Designing a minibinder against a Terriglobia RNA methyltransferase

How does a small protein hold on to a surface that is part oily and part charged? Our site, on a class I SAM-dependent RNA methyltransferase from Terriglobia, combines a strand edge with neighboring helices and loops, and any polar group buried there gives up its bonds to water. Every structure we discuss, and every gain, loss or tie, comes from computation rather than measurement.

The target: MVEGLVEEVVGEMAGETALDLYAGVGLFSLPLAKRFGKVTAVESNPSAVHDLQYNAAEHGVEVEAQRMQAEQYLGGLTAAPEVIVADPPRSGLGKNVTKHLARLKAPKLVLVSCDPATLARDLGALTAAGYGLKRMTVVDLFPQTFHVEVVAELGLG

The starting binder, 64 residues long: QNFIFEFIAKNGKLPPPYDELAKELFEKLREAYKKAKSIEEFLEAFAKILEDYQKALEELKKKQ

A model of the two together, with the target as the first chain:
Amino acid sequence: MVEGLVEEVVGEMAGETALDLYAGVGLFSLPLAKRFGKVTAVESNPSAVHDLQYNAAEHGVEVEAQRMQAEQYLGGLTAAPEVIVADPPRSGLGKNVTKHLARLKAPKLVLVSCDPATLARDLGALTAAGYGLKRMTVVDLFPQTFHVEVVAELGLG
Amino acid sequence: QNFIFEFIAKNGKLPPPYDELAKELFEKLREAYKKAKSIEEFLEAFAKILEDYQKALEELKKKQ
């Protein structure tokens, strides 16, 4: 079932640079690394970063792990990757991350959320900042989780 | 609306009463998508509809 969510998030995307902004143990980073020349994974939890690096080695893929908070990493970033994938905590992206995403103007953002109200708020902030919602997919993961996940794809303009 | 909206059920066929609940969710979301005059209006309806669906689903789970 998690494989189905990965398919909707990563899909057939391909390119040179991708950023996994709340990487966890690499659920999205690893499949992205098979399709993008350089994948950076940002995660603040040390044990999650350790597991991510172990998983990347196990699967023979390269992922540049950055043990940082998302807003710290984005604050130091001057060039946008081609794709940013974000599966934030239930509290969402927050104001500072949203500001940095607006500044960076990545041509593609993919947001994953299980919290409709928080997602709506984050999408509102991003669209107000010039991103355009291109696609929204509701993924029903019944019976494994009894929850839906929402995948939102945004572009510029 | 200037974006693509999709609903994907990864579990194939759903047994009653879950099949009816999923149909209702899809129909409400489609109606909201057609009816909304702005992204803000759609997102407000979307959040409400999904919150109601999640609560109904949890209630059905408790009965199983």

Each variant is compared with the template, the best design so far. Residues belong to the binder unless marked as the target's.

1. Leu50, in the second helix, rests on target Pro116. How does Leu50→Gln compare with the template? Its predicted affinity falls far short, and no reliable pose emerges. A polar amide probably suits this nonpolar contact poorly.

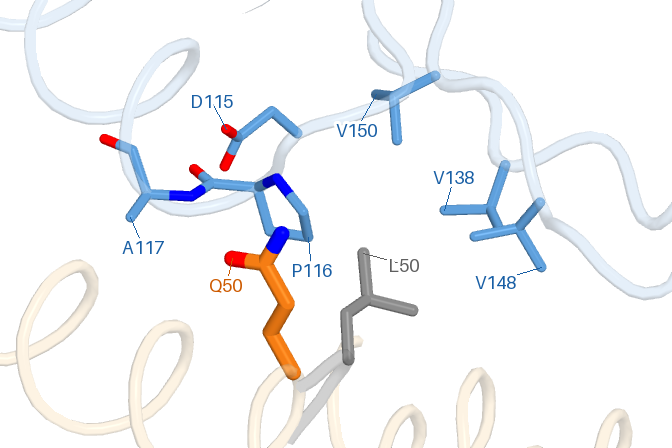
Leu50→Gln overlaid near target Pro116, Val138 and Val150, with the old side chain gray, the new one orange and target residues blue. The close-ups each come from a single predicted structure, whose polar contacts are dashed; the text counts only contacts that most of the models share.

2. What does Asn11→Asp do, at a strand position lying against target Phe142 and Pro143? It leaves predicted binding about unchanged. The aspartate only grazes target Asp140, so the old contacts seem dispensable. We keep Asn11.

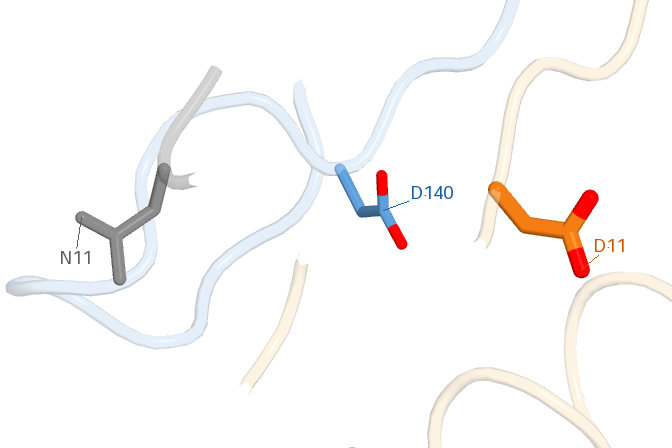
Asn11→Asp superimposed near target Asp140.

3. Phe42, in the second helix, leans on target Met136. Should we prioritize Phe42→Gln? No, predicted binding drops steeply, with no dependable pose. The ring likely shields the methionine and may also support the binder's own core.

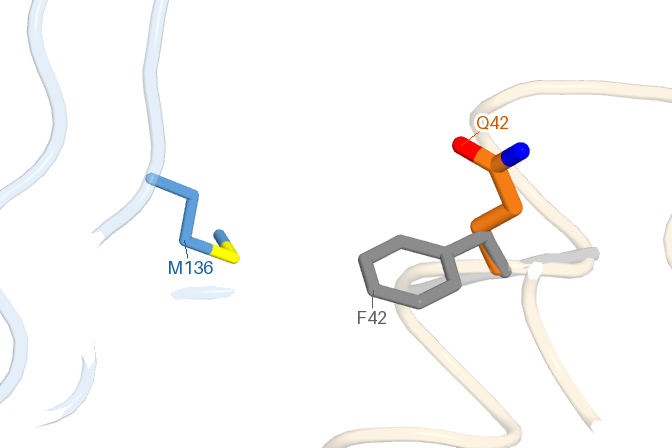
Phe42→Gln overlaid near target Met136.

4. Is Glu51→Ile worth making, where the helical glutamate just brushes target Ala117? Probably yes, as predicted binding improves. Ile51 only skims target Pro116 and Ala117, but nearby Gln54 now meets that proline and hydrogen-bonds to the backbone of target Cys114. Removing a charge may let the helix settle closer. This becomes the template.

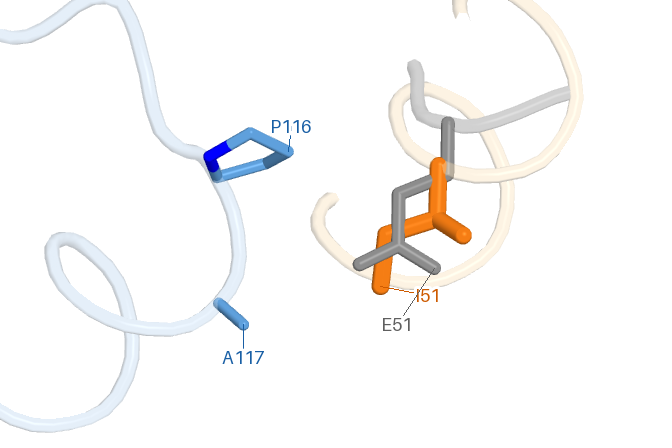
Glu51→Ile beside target Pro116 and Ala117.

5. Phe3 touches target Leu133, Lys134 and Met136; Glu6 pairs with the target's strand and salt-bridges its Arg135; Glu27 has no lasting contact; Phe46 covers target Leu119, Met136 and Val150. How do Phe3→Leu, Glu6→Pro, Glu27→Lys and Phe46→Trp fare together? They are predicted to bind far worse, without a credible pose. Proline lacks the backbone NH used in strand pairing, and tryptophan may crowd the interface, but we cannot apportion blame.

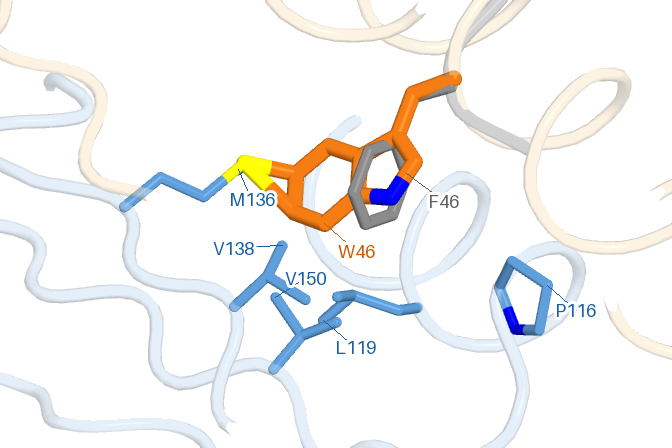
Phe46→Trp near target Leu119, Met136 and Val150.

6. Tyr18, in the first helix, lies against target Phe146. What is the effect of Tyr18→Trp? Predicted binding hardly moves. The larger ring also reaches target Phe142, but Leu14 and Tyr53 lose their contacts with target Phe146, so gains and losses may cancel. Tyr18 stays.

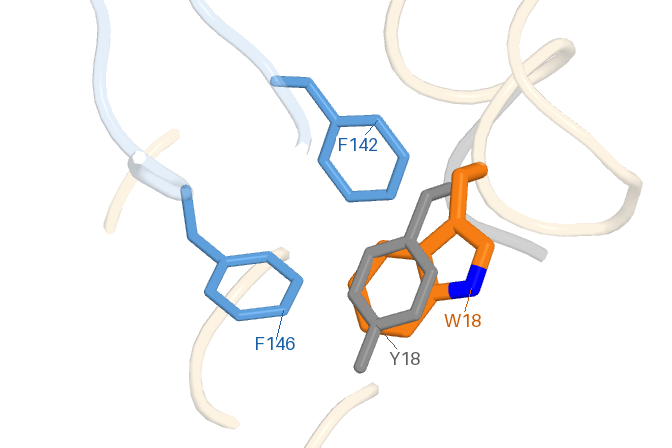
Tyr18→Trp beside target Phe142 and Phe146.

7. Does Ala47→Tyr deserve priority, at a helix position just within reach of target Pro116, Ala117 and Ala120? No, predicted binding falls. Tyrosine presses on both alanines, while Phe5 displaces Phe3 along the target's strand. The ring may be too bulky for the gap between the helices.

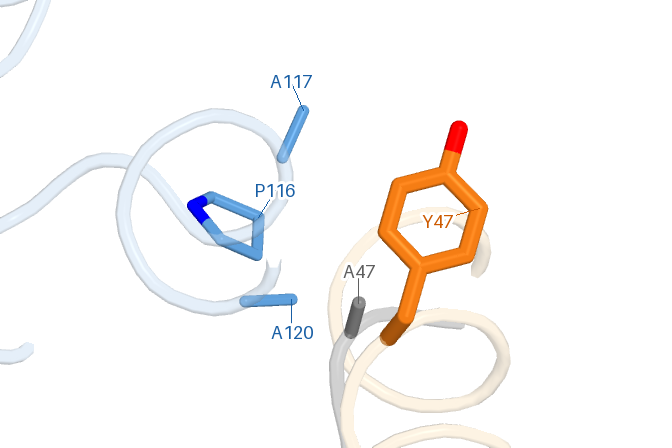
Ala47→Tyr beside target Pro116, Ala117 and Ala120.

8. Tyr53, in the second helix, hydrogen-bonds to the backbone of target Phe146. Is Tyr53→Ile worth synthesizing? No, it is expected to bind worse. Isoleucine makes no lasting contact, presumably because it lacks both the reach and the hydroxyl.

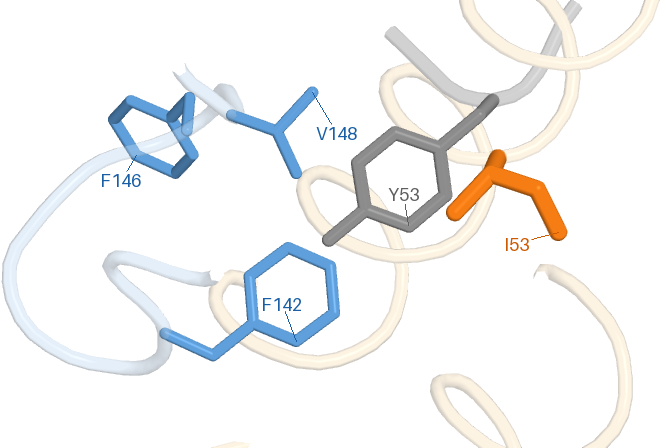
Tyr53→Ile near target Phe142, Phe146 and Val148.

9. How does Phe7→Val compare, on the strand where the ring covers target Val138? It closely matches the template in predicted affinity. Valine scarcely reaches its partner, suggesting that the ring contributes little. The template stands.

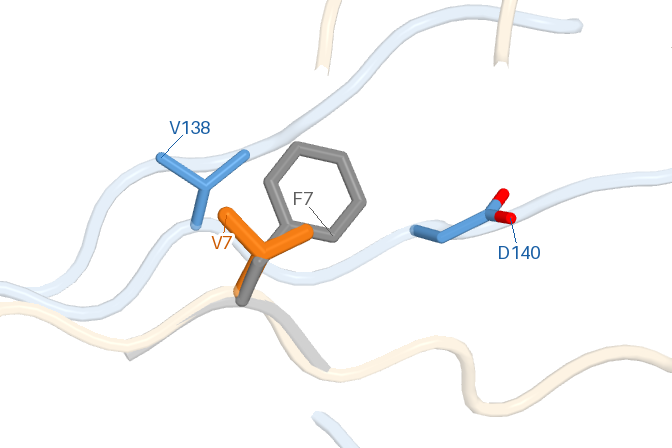
Phe7→Val near target Val138 and Asp140.

10. Glu6 salt-bridges target Arg135, though close to target Glu8, and helical Leu43 contacts target Leu123. What do Glu6→Lys and Leu43→Met do? They severely impair predicted binding, leaving no trustworthy pose. Lysine could be repelled by the arginine, but the methionine may share responsibility.

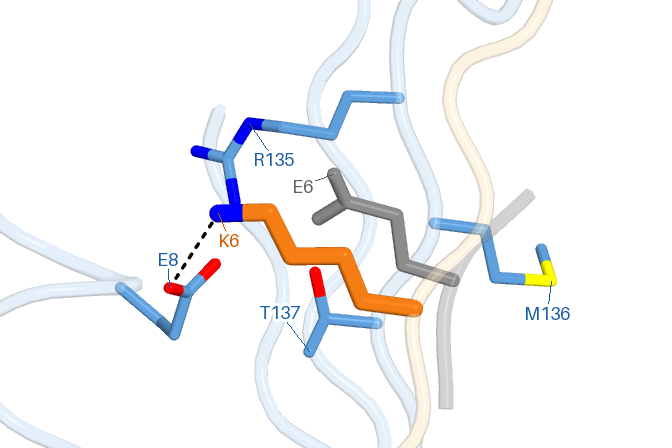
Glu6→Lys near target Glu8 and Arg135.

11. Ala9, on the strand, makes glancing contact with target Asp140. Should we prioritize Ala9→Phe? Yes, predicted binding rises. The ring lies against that aspartate, and Leu14 now reaches target Pro143. Aspartate is no obvious partner for phenylalanine, so better packing around the strand is the likelier reason. We carry Phe9 forward.

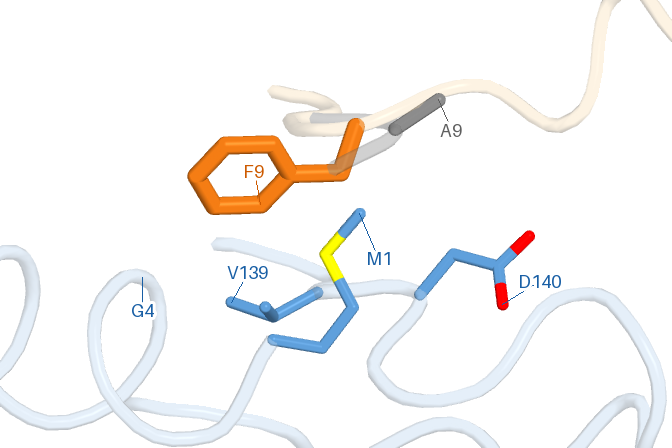
Ala9→Phe near target Val139 and Asp140.

12. Is Phe46→Ile worth making, where the ring spans target Met136 and Val150? No, it is predicted to bind far more weakly. Isoleucine keeps only the methionine contact, and the pose shifts. The shorter, branched side chain probably leaves this hydrophobic patch underfilled.

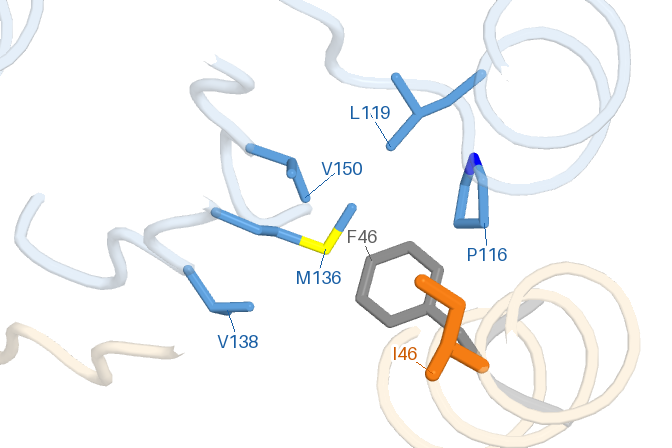
Phe46→Ile near target Met136, Val138 and Val150.

13. On the strand, Phe7 touches target Val138, while Ile8 lies against target Glu8 and Thr137 and bonds through its backbone to target Val138 and Asp140. How does Phe7→Leu with Ile8→Arg compare? It outperforms the template in predicted affinity, and we adopt both mutations.

The strand slides by two residues: Phe5 takes over from Phe3, Leu7 meets target Met136, and Arg8 pairs with the backbone of target Met136 and Val138. Arg8 also salt-bridges target Glu8, which may outweigh its nearness to target Arg135. Neither mutation is isolated, and similar slides in variants 7 and 12 suggest that sliding alone is not enough.

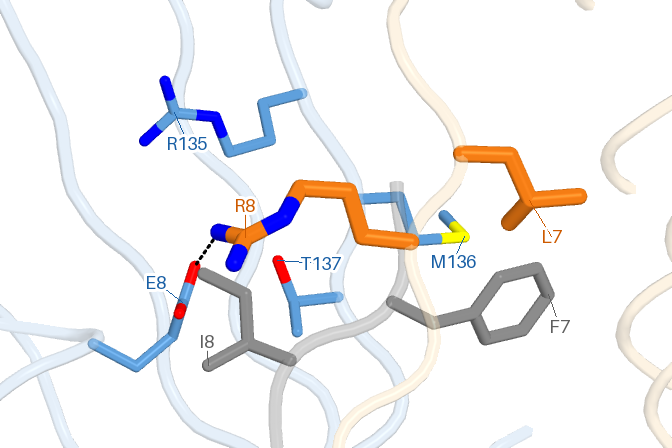
Phe7→Leu and Ile8→Arg superimposed near target Glu8, Arg135, Met136 and Thr137.

14. Late in the second helix, Leu57 rests on target Phe146 and Glu58 has no regular partner. What do Leu57→Gln and Glu58→Lys do? They weaken predicted binding. Gln57 hydrogen-bonds to target Asp140 and Lys58 takes up the phenylalanine contact, so the contacts offer no clear explanation.

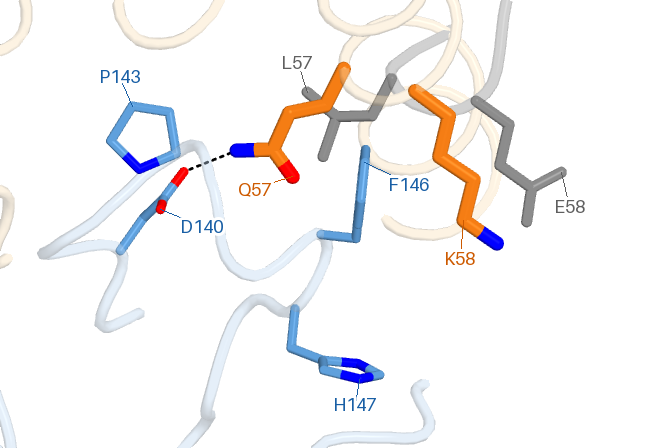
Leu57→Gln and Glu58→Lys near target Asp140 and Phe146.

15. Arg8 salt-bridges target Glu8, Ala22 and Leu29 in the first helix graze target Asp140 and Val138 respectively, and Leu57 touches target Phe146. Should we prioritize Arg8→Leu, Ala22→Leu, Leu29→Tyr and Leu57→Asn together? No, predicted binding falls sharply. Tyr29 settles on target Val138, and Leu22 and Asn57 keep the old contacts. Leu8 preserves the strand pairing but loses the salt bridge, and Glu6 loses its own to target Arg135. Those losses are plausible causes, though unproven.

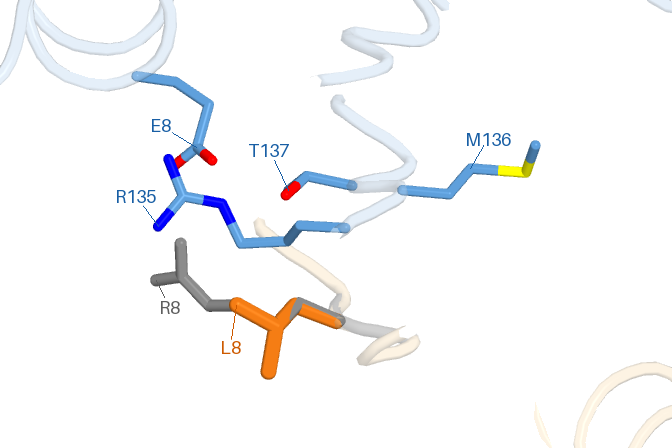
Arg8→Leu beside target Glu8, Arg135 and Thr137.

16. Phe5, in the loop before the strand, now covers target Leu133, Lys134 and Met136. Is Phe5→Arg worth synthesizing? No, we expect weaker binding. Of those partners arginine keeps only the lysine, gaining a backbone hydrogen bond to it. That seems poor compensation for the lost hydrophobic cover.

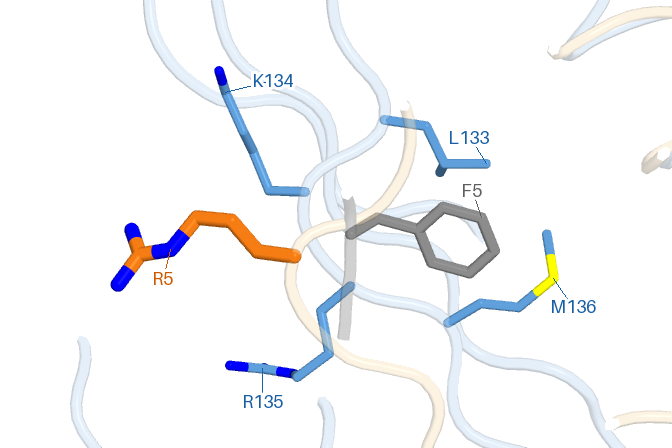
Phe5→Arg beside target Leu133, Lys134 and Met136.

17. Tyr18 and Glu40 have no persistent contacts, Leu50 touches target Pro116 and Val148, and Leu57 touches target Phe146. How do Tyr18→Phe, Glu40→Asp, Leu50→Met and Leu57→Gln compare as a set? They surpass the template in predicted affinity, and all are carried forward.

Phe18 meets target Phe142, Asp40 brushes target Gly124, Met50 extends to target Val138, and Gln57 hydrogen-bonds to target Asp140. Fuller nonpolar packing may help, but no single mutation earns the credit. Gln57 made the same bond in variant 14, so that bond guarantees nothing.

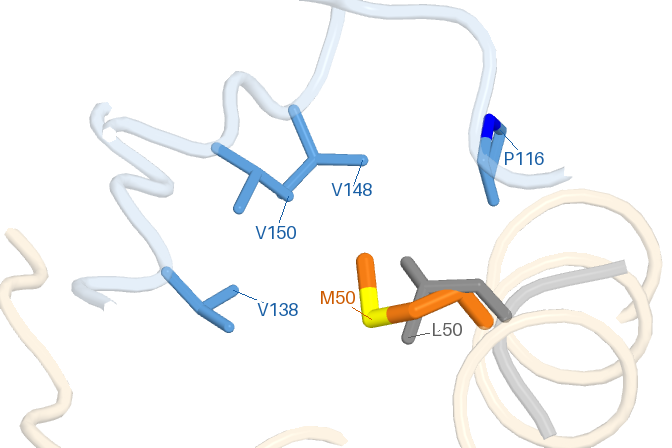
Leu50→Met among target Pro116, Val138, Val148 and Val150.

18. Asn11 lightly touches target Asp140 and Leu141, and Leu43 contacts target Leu123. What do Asn11→Trp and Leu43→Met do? They greatly impair predicted binding. Trp11 spreads from target Val138 to Pro143 and Val148, and Met43 adds target Leu119, Ala120 and Met136. However, Leu14 and Phe18 leave target Phe142, and Phe46 leaves target Leu119, so the newcomers may disrupt better packing. Met43 also appears in variant 10, but never alone.

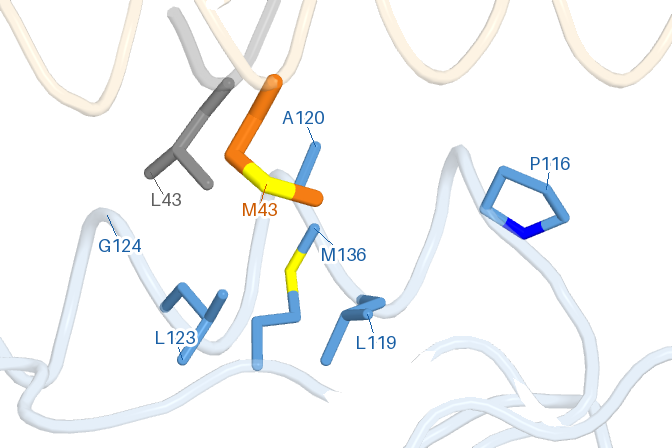
Leu43→Met among target Leu119, Ala120, Leu123 and Met136.

The best design is variant 17, predicted to bind far better than the start and with a confidently modelled interface. It carries Phe7→Leu, Ile8→Arg, Ala9→Phe, Tyr18→Phe, Glu40→Asp, Leu50→Met, Glu51→Ile and Leu57→Gln.

Its sequence: QNFIFELRFKNGKLPPPFDELAKELFEKLREAYKKAKSIDEFLEAFAKIMIDYQKAQEELKKKQ

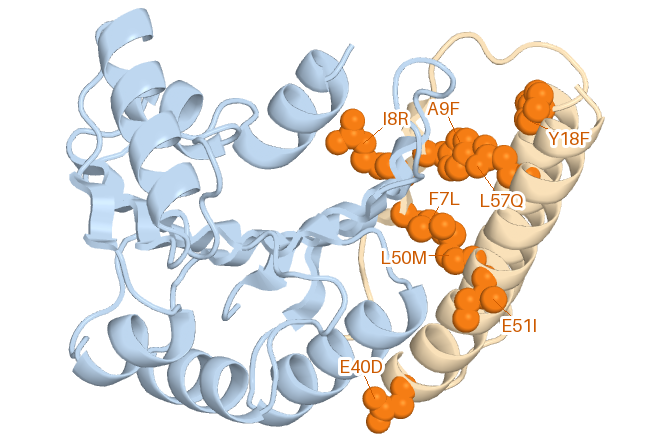
The final complex, with the target pale blue, the binder pale orange and side chains that differ from the start as orange spheres.

What, then, does this target want? The predictions favor a strand paired with the target's backbone from Lys134 to Asp140, with Arg8 and Lys10 answering the negative charge around target Glu7 and Glu8. Beside it they favor nonpolar cover: Phe5 and Phe42 on target Met136, Phe46 across target Leu119, Met136 and Val150, and leucine or methionine at position 50 on target Pro116. Phe9 and Ile51 each help in the models. At the rim, hydrogen bonding suits Tyr53 and Gln54, while Leu14 and Phe18 lie against target Phe142.

The predictions argue against polar side chains at positions 5, 42 and 50, against isoleucine at 46 or 53, and against a large ring at 47. Proline or lysine at 6 and methionine at 43 are suspect, although they appear only in combinations. Above all, a side chain that touches more of the target does not necessarily improve predicted binding.